A tyrosine, with its broad ring and polar tip, stands out in a largely helical site on the target, a RelE/StbE family mRNA interferase toxin (type II toxin-antitoxin system) from the Microgenomates group. The binder is a nanobody. Nothing here is measured: every structure and every outcome is a prediction.

Target sequence: MLKIKNTGRFDKEYRLLVQDNPELAGLVTKQVELFVKNPKDTRIRNHKLTKSMLGKWAFGVTGDIRIVYEWQGKNVVRFLAIGGHSEVYN

Starting nanobody: EVQLVESGGGLVQPGGSLRLSCAASDYTLSVNPMGWYRQAPGKGREFVAAIYLFGVTSYADSVKGRFTISRDNSKNTVYLQMNSLRAEDTAVYYCAAWGLANPGDIYWGQGTQVTVSS

Computed backbone of the complex, before any changes:
Amino acid sequence: MLKIKNTGRFDKEYRLLVQDNPELAGLVTKQVELFVKNPKDTRIRNHKLTKSMLGKWAFGVTGDIRIVYEWQGKNVVRFLAIGGHSEVYN
Amino acid sequence: EVQLVESGGGLVQPGGSLRLSCAASDYTLSVNPMGWYRQAPGKGREFVAAIYLFGVTSYADSVKGRFTISRDNSKNTVYLQMNSLRAEDTAVYYCAAWGLANPGDIYWGQGTQVTVSS
């Protein structure tokens, strides 16, 4: 079973996103469930990142909102950031 | 299908406390967000508190420091501990859950009346 750990940055960003957009909370939950069930599910567009983000991954929540994460072992991931393109890659 | 059953409402004096409960059925994933809204007569529903993925919580400014949302380890019950109640907290309180099958759908309970008599 895939175990998820969060950073403080992820927790803050997630809270701000759902505080102002509660419908987004349902979408995040659905995409995280797809990810946990099968990270290779094409509906989440999971992919490796490059350049300054080498070793990290992202999957989509909406067309713009994505979750950035890293593997911390065989069955453990750490969620690093959530947000739009301009917010998560810096 | 998700069904939400609220309990714990009632009549209380200003400064008093109440604990609301919301039991969810058919909620198969503990990461689904749940929360509380309230509606006073003649007004729209307003956000009160929510508990999201990984235990992240959010509160309306009007209740911060007085209300605490929590989730039972069984993952099917959410609580709202309401302390230092005021007349303006009088409302029907609704449990809410965000849908899995149709993202953006909100499921509502029947509501429970909280009355703070001044």
């Amino acid at each position: 079973m895939l175990k998820i750990k969060n950073t403080g940055r992820f927790d803050k960003e997630y809270r701000l996103l759902v505080q102002d957009n509660p419908e987004l909370a349902g979408l995040v939950t659905k995409q995280v469930e797809l990810f946990v069930k099968n990270p290779k599910d094409t509906r989440i567009r999971n992919h490796k990142l490059t350049k300054s983000m080498l070793g990290k991954w992202a999957f989509g929540v909406t067309g713009d909102i994505r979750i950035v994460y890293e593997w911390q072992g065989k069955n453990v991931v750490r969620f690093l950031a959530i947000g739009g393109h301009s917010e998560v890659y810096n | 299908e998700v069904q939400l059953v609220e309990s714990g409402g009632g009549l209380v004096q200003p400064g008093g406390s109440l604990r609301l409960s919301c039991a969810a059925s058919d909620y198969t994933l503990s990461v689904n967000p749940m929360g509380w809204y309230r509606q006073a007569p003649g007004k729209g529903r307003e956000f009160v508190a929510a508990i999201y993925l990984f235990g992240v919580t959010s509160y309306a400014d009007s209740v911060k420091g007085r209300f605490t949302i929590s989730r039972d380890n069984s993952k099917n019950t959410v609580y709202l501990q309401m302390n230092s109640l005021r007349a303006e907290d009088t409302a029907v309180y609704y449990c809410a859950a965000w849908g899995l099958a149709n993202p953006g759908d909100i499921y509502w309970g029947q509501g429970t009346q909280v009355t703070v008599s001044s």

Numbering is sequential along each chain and follows no antibody scheme. The tyrosine is target Tyr14, initially met by the nanobody's CDR2 loop, while CDR1 and CDR3 lie along the target's next helix. All substitutions are in the nanobody. Each variant is built from and compared with the working design, the best so far.

## Variant 1

With phenylalanine in place of Leu53, threonine in place of Ala101 and leucine in place of Pro103, predicted affinity decreases. In the working design, Leu53 touches target Tyr14 and Val32, and Pro103 lies against target Leu27 and Lys30. Bulkier groups may fit these spots poorly, but the variant has no reliable modelled pose to confirm this.

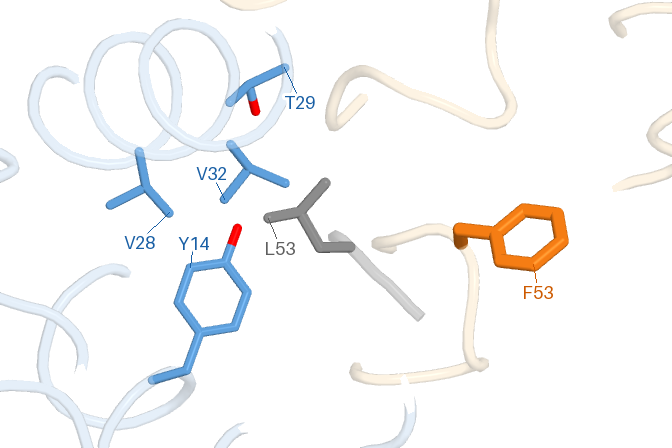
Phenylalanine in place of Leu53, overlaid on the earlier pose near target Tyr14 and Val32, with the old side chain gray, the new one orange and target residues blue. Dashes in these pictures mark polar contacts in a single prediction; the text counts only contacts that most of the models share.

## Variant 2

Lysine in place of Tyr52, valine in place of Phe54 and tyrosine in place of Pro103 rank lower together. Tyr52 normally covers target Tyr14, Val18 and Ala25, while Phe54 reaches target Ile4, Asn6, Phe10 and Phe79. The variant cannot be placed with confidence, but losing both CDR2 rings plausibly weakens this largely nonpolar contact.

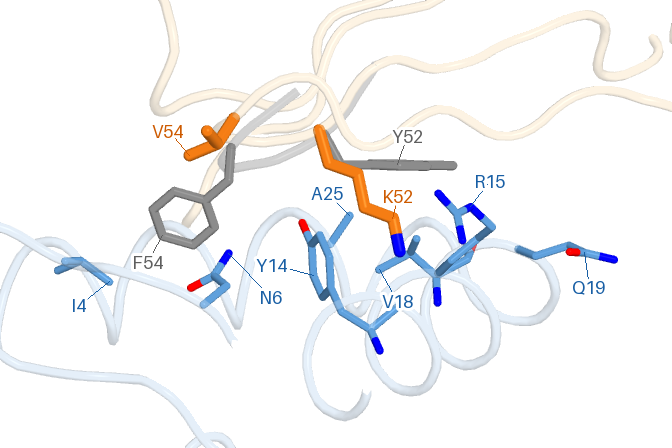
Valine in place of Phe54 and lysine in place of Tyr52, overlaid on the earlier pose near target Ile4, Tyr14 and Val18.

## Variant 3

Tryptophan in place of Phe54, tyrosine in place of Gly99 and serine in place of Gly104 give a predicted loss. The pose is uncertain. Tryptophan may be too large for the Phe54 pocket, or CDR3 may need the flexibility of its glycines, which themselves make little contact.

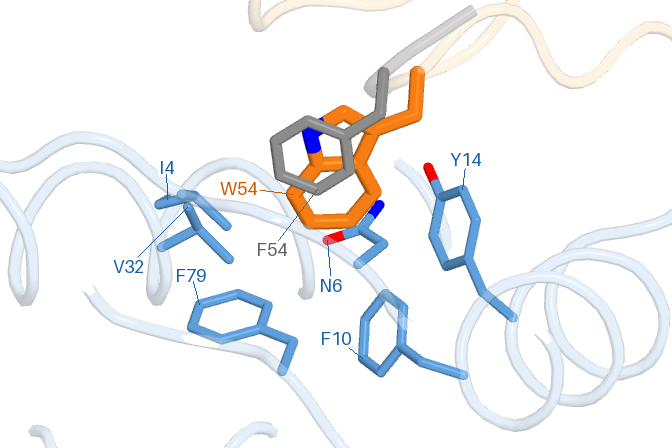
Tryptophan in place of Phe54, with target Ile4, Phe10 and Phe79.

## Variant 4

Lysine in place of Pro33, with valine in place of Ser58, is predicted to diminish binding. Pro33 in CDR1 sits against target Ala25 and Thr29, possibly tight quarters for a long, charged chain, whereas Ser58 only grazes target Gln19. No dependable pose emerges to test that reading.

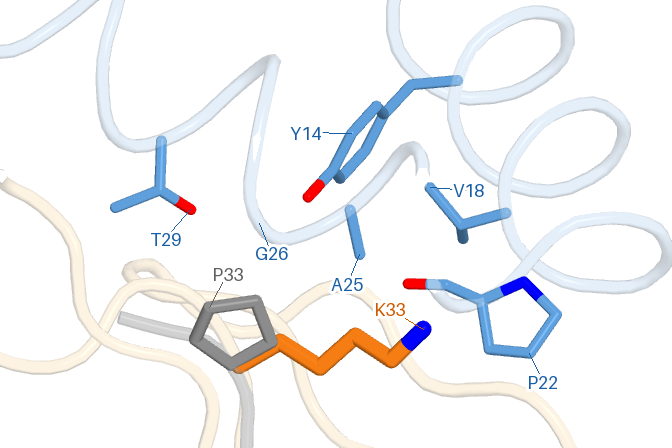
Lysine in place of Pro33, overlaid on the earlier pose near target Ala25 and Thr29.

## Variant 5

With asparagine in place of Pro33 and isoleucine in place of Thr57, predicted affinity increases. Asn33 stays against target Ala25 and adds hydrogen bonds to its backbone and to target Thr29, which proline cannot donate. Ile57 keeps a backbone hydrogen bond to target Arg15. The new bonds are the likelier explanation, though neither substitution is tested alone. Both enter the working design.

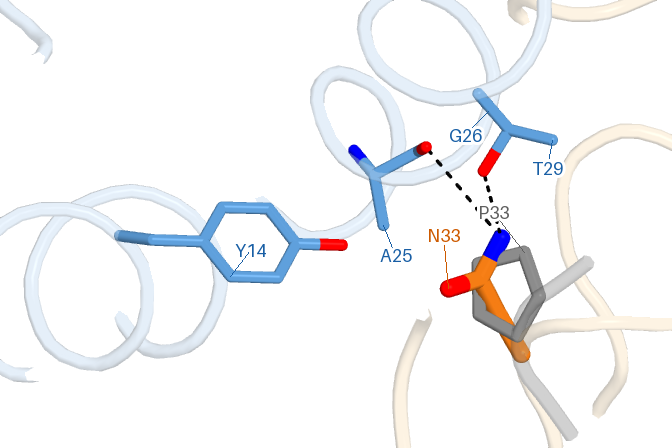
Asparagine in place of Pro33, with target Ala25 and Thr29.

## Variant 6

Isoleucine in place of Val31 and proline in place of Asn32 bring a large predicted gain. Local contacts hardly explain it: position 31 has no lasting contact either way, and Pro32 touches target Thr29 as asparagine did. Proline may stiffen CDR1 in a useful shape. Elsewhere, nanobody Phe54 now reaches target Tyr14, and framework Tyr37 hydrogen-bonds to target Asp20. Both substitutions are kept.

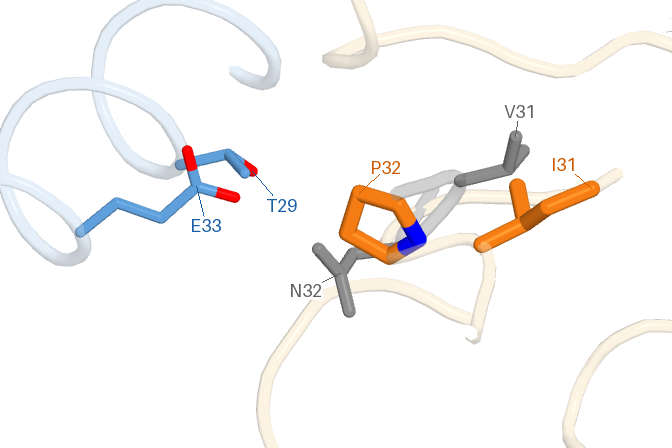
Proline in place of Asn32 and isoleucine in place of Val31, with target Thr29 and Glu33.

## Variant 7

Asparagine in place of Ser30 and isoleucine in place of Tyr52 rank far lower. Ser30 has no regular partner, while Tyr52 by now hydrogen-bonds to the backbone of target Val18. Isoleucine cannot make that bond, but without a trustworthy pose, either substitution could be responsible.

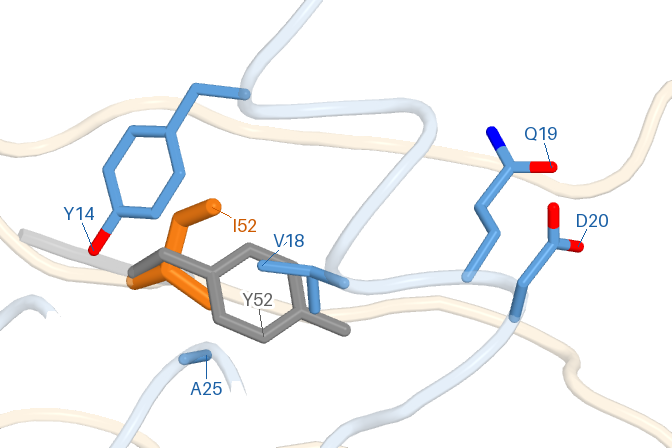
Isoleucine in place of Tyr52, with target Tyr14, Val18 and Ala25.

## Variant 8

Isoleucine in place of Tyr52, isoleucine in place of Val56 and valine in place of Ser58 are together predicted to boost binding. Ile52 covers target Tyr14, Val18 and Ala25 without tyrosine's hydrogen bond, and Ile56 retains target Asp11, Tyr14 and Arg15. Val58 gives up a hydrogen bond to target Gln19 but adds contact with Val18, so branched nonpolar groups seem to suit this helix face. All are carried forward. Ile52 and Val58 each appeared in a lower-ranked variant, a reminder that a group's outcome is no verdict on each member.

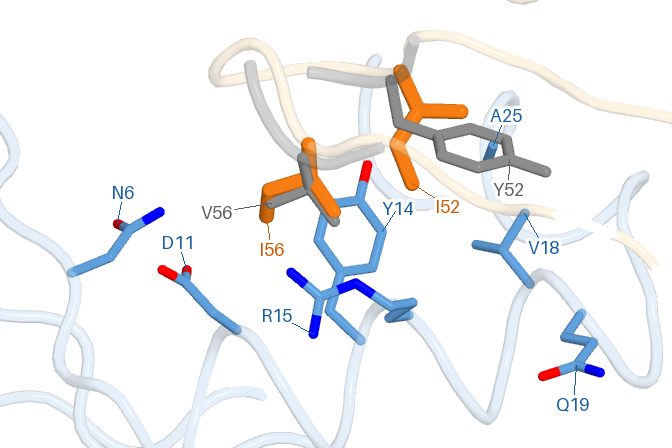
Isoleucine in place of both Tyr52 and Val56, with target Asp11, Tyr14, Arg15 and Val18.

## Variant 9

Predicted affinity decreases sharply with leucine in place of Pro32, leucine in place of Gly99 and tyrosine in place of Pro103. Leu32 still meets target Thr29, Leu99 finds no stable partner, and Tyr103 leaves target Gly26 but gains a hydrogen bond to Lys30. These modest changes explain little; replacing two prolines and a glycine may disturb loop shape.

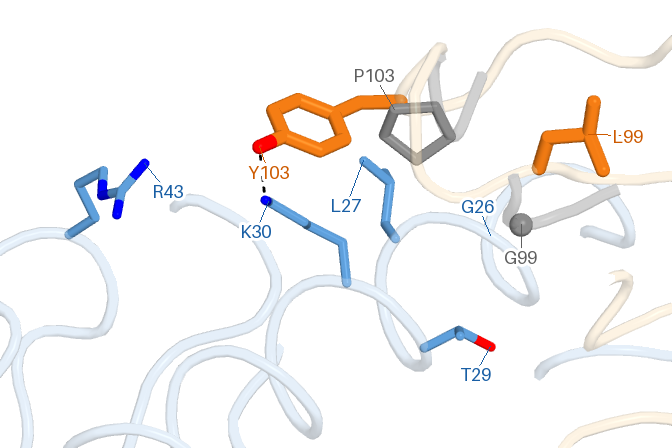
Tyrosine in place of Pro103 and leucine in place of Gly99, with target Gly26, Leu27 and Lys30.

## Variant 10

Proline in place of Phe54 and valine in place of Ile57 are predicted to be very harmful. Pro54 loses the pocket around target Phe10 and Phe79, Val57 lacks the backbone bond to target Arg15, and the nanobody shifts, giving up CDR1 contacts too. This suggests that the ring anchors the pose, although proline may also distort CDR2.

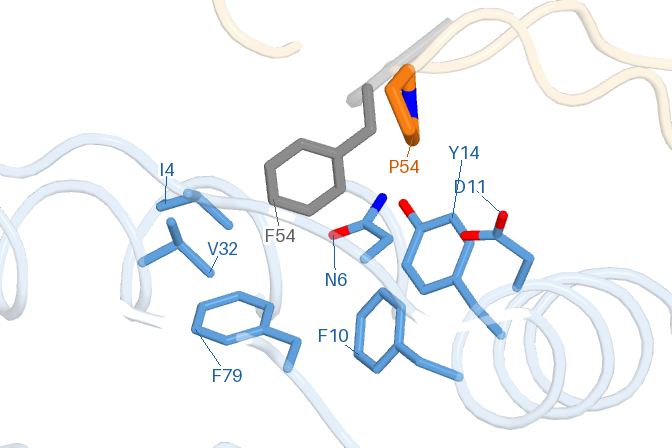
Proline in place of Phe54, with target Phe10, Tyr14 and Phe79.

## Variant 11

The combination of isoleucine in place of Pro32, glutamine in place of Leu53 and lysine in place of Gly99 ranks lower. Ile32 keeps contact with target Thr29, Gln53 adds a hydrogen bond to it while still touching target Val32, and Lys99 engages nothing consistently. The contacts do not account for the drop, though Pro32 and Gly99 are again both replaced.

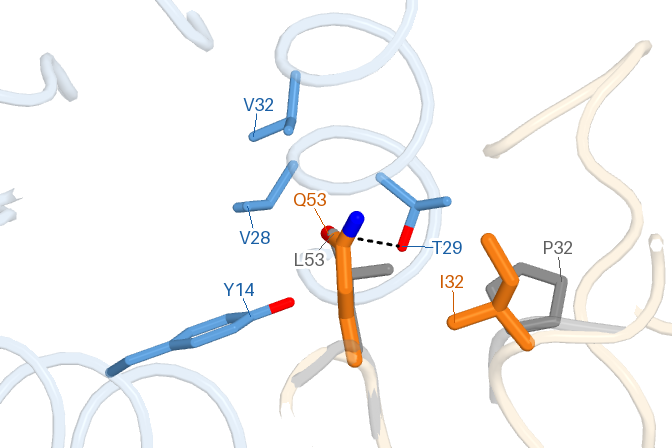
Glutamine in place of Leu53 and isoleucine in place of Pro32, with target Thr29 and Val32.

## Variant 12

A large predicted loss follows valine in place of Asn33 and tryptophan in place of Tyr59. Val33 still touches target Ala25 but cannot form asparagine's hydrogen bonds, and Trp59 loses a backbone bond to target Gln19. Together with variants 4 and 5, this suggests that position 33 suits a short polar side chain.

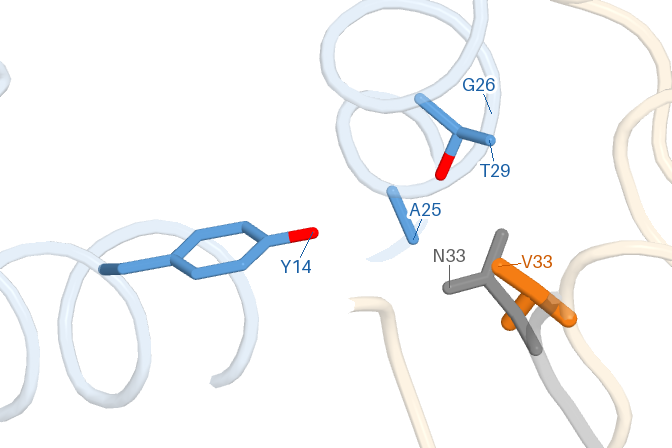
Valine in place of Asn33, with target Ala25 and Thr29.

## Variant 13

Serine in place of Leu29, serine in place of Asn102 and arginine in place of Ile106 give a predicted gain. Ile106 only brushed target Glu23, whereas the long, positive Arg106 forms a salt bridge with it. Ser29 makes no persistent contact and Ser102 skims target Lys30, to which nanobody Leu100 gains a backbone hydrogen bond. The salt bridge is a plausible cause, though not isolated. All three join the working design.

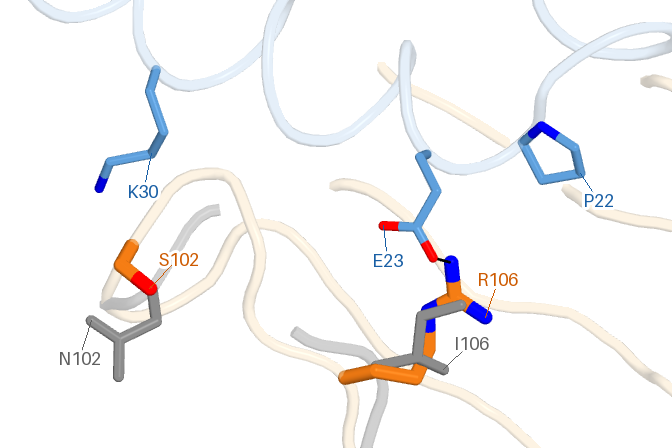
Arginine in place of Ile106 and serine in place of Asn102, with target Glu23 and Lys30.

## Variant 14

Alanine in place of Ile52 and phenylalanine in place of Ile56 are predicted to diminish binding greatly. Ala52 loses target Val18 and Ala25. The pose shifts, with Phe56 entering the pocket by target Phe10 and Phe79, and nanobody Phe54 moving toward target Glu33 and Val36. Filling the pocket from another position apparently cannot replace the original fit.

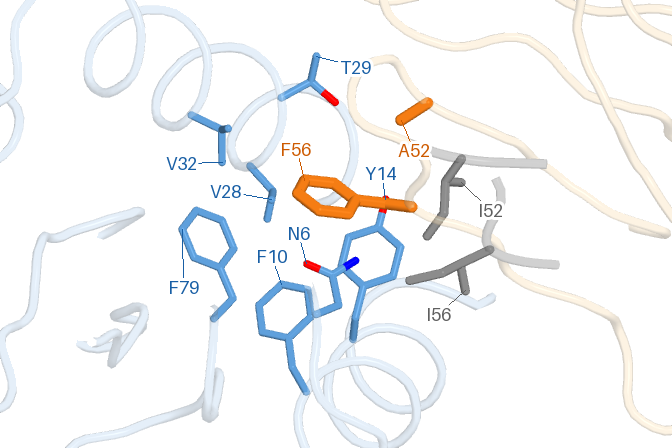
Phenylalanine in place of Ile56 and alanine in place of Ile52, with target Phe10, Tyr14 and Phe79.

## Variant 15

With tyrosine in place of Ile52 and phenylalanine in place of Gly104, the variant ranks much lower. Tyr52 meets the same residues as isoleucine, but nanobody Val58 loses target Val18, and framework Phe47 loses target Pro22. Phe104 only skirts target Leu27. The restored tyrosine may crowd its new neighbors, or CDR3 may miss its glycine.

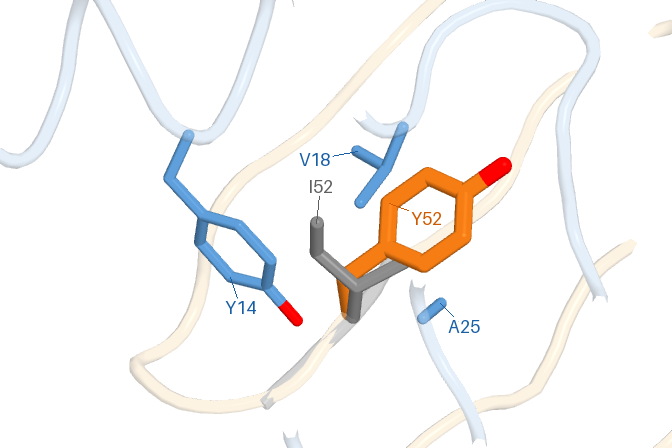
Tyrosine in place of Ile52, with target Tyr14, Val18 and Ala25.

## Variant 16

Asparagine in place of Phe54, phenylalanine in place of Trp98 and aspartate in place of Ser102 cause a steep decrease in predicted affinity. No convincing pose is found. Asparagine is probably too small and polar for the pocket, and phenylalanine lacks the ring NH that lets Trp98 hydrogen-bond to the backbone of target Pro22.

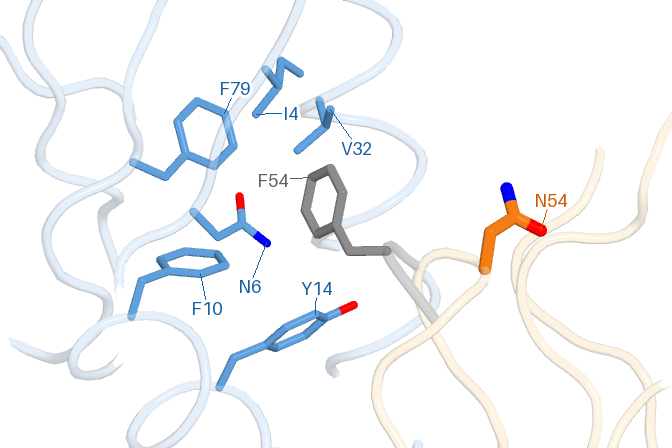
Asparagine in place of Phe54, overlaid on the earlier pose near target Ile4, Phe10 and Phe79.

## Variant 17

Tyrosine in place of Val58, valine in place of Leu100 and tyrosine in place of Gly104 rank far lower. Tyr58 keeps target Arg15, Val18 and Gln19, Val100 keeps the backbone bond to target Lys30, and Tyr104 reaches target Leu27. However, framework Phe47 and Asp61 lose target Pro22 and Gln19, respectively, perhaps because the added bulk holds the framework away.

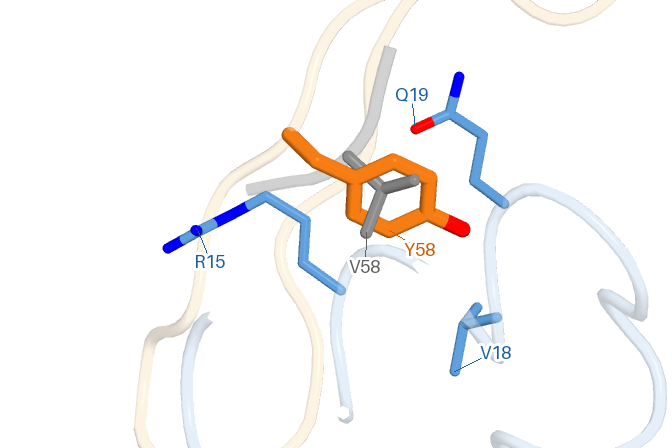
Tyrosine in place of Val58, with target Arg15, Val18 and Gln19.

## Variant 18

Lysine in place of Trp98 and aspartate in place of Gly99 are predicted to be harmful. Lys98 loses tryptophan's bond to target Pro22 and its contact with Ala25, and Asp99 only grazes the helix. Nanobody Leu100 and Pro103 also let go of target Lys30, suggesting that CDR3 loosens more broadly.

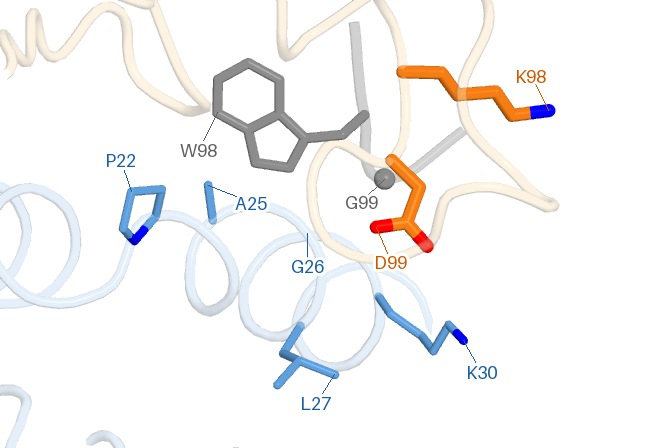
Lysine in place of Trp98 and aspartate in place of Gly99, with target Pro22, Ala25 and Lys30.

## The resulting design

Variant 13 is the best overall, combining its own substitutions with those of variants 5, 6 and 8. It ranks far higher than the start, and its interface is predicted with confidence.

Final nanobody: EVQLVESGGGLVQPGGSLRLSCAASDYTSSIPNMGWYRQAPGKGREFVAAIILFGIIVYADSVKGRFTISRDNSKNTVYLQMNSLRAEDTAVYYCAAWGLASPGDRYWGQGTQVTVSS

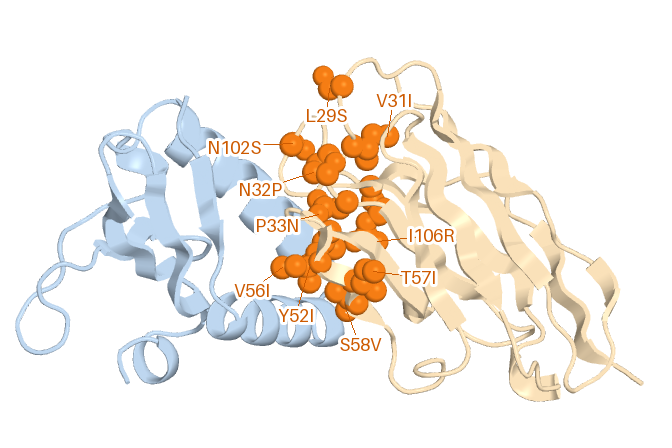
The final complex, with the target pale blue, the nanobody pale orange and side chains that differ from the start as orange spheres.

## What this target wants

In CDR2, the predictions favor phenylalanine at 54, in the pocket formed by target Ile4, Asn6, Phe10, Tyr14, Val32 and Phe79. Around it they favor medium-sized aliphatic side chains: Ile52, Ile56 and Val58 along the helix bearing target Tyr14 and Val18, and Leu53 against target Val32. Position 57 bonds to target Arg15 through its backbone.

Along the next helix, they favor a rigid Pro32 beside a short, hydrogen-bonding Asn33 at target Ala25 and Thr29. In CDR3 they favor Trp98 at the backbone of target Pro22, Pro103 against target Leu27 and Lys30, and a positive Arg106 opposite target Glu23.

They disfavor replacing Phe54 or Trp98, adding rings at 56 or 58, and giving up Pro32, Pro103, Gly99 or Gly104, even when a new contact appears. Because every variant combines substitutions, each of these preferences remains an inference.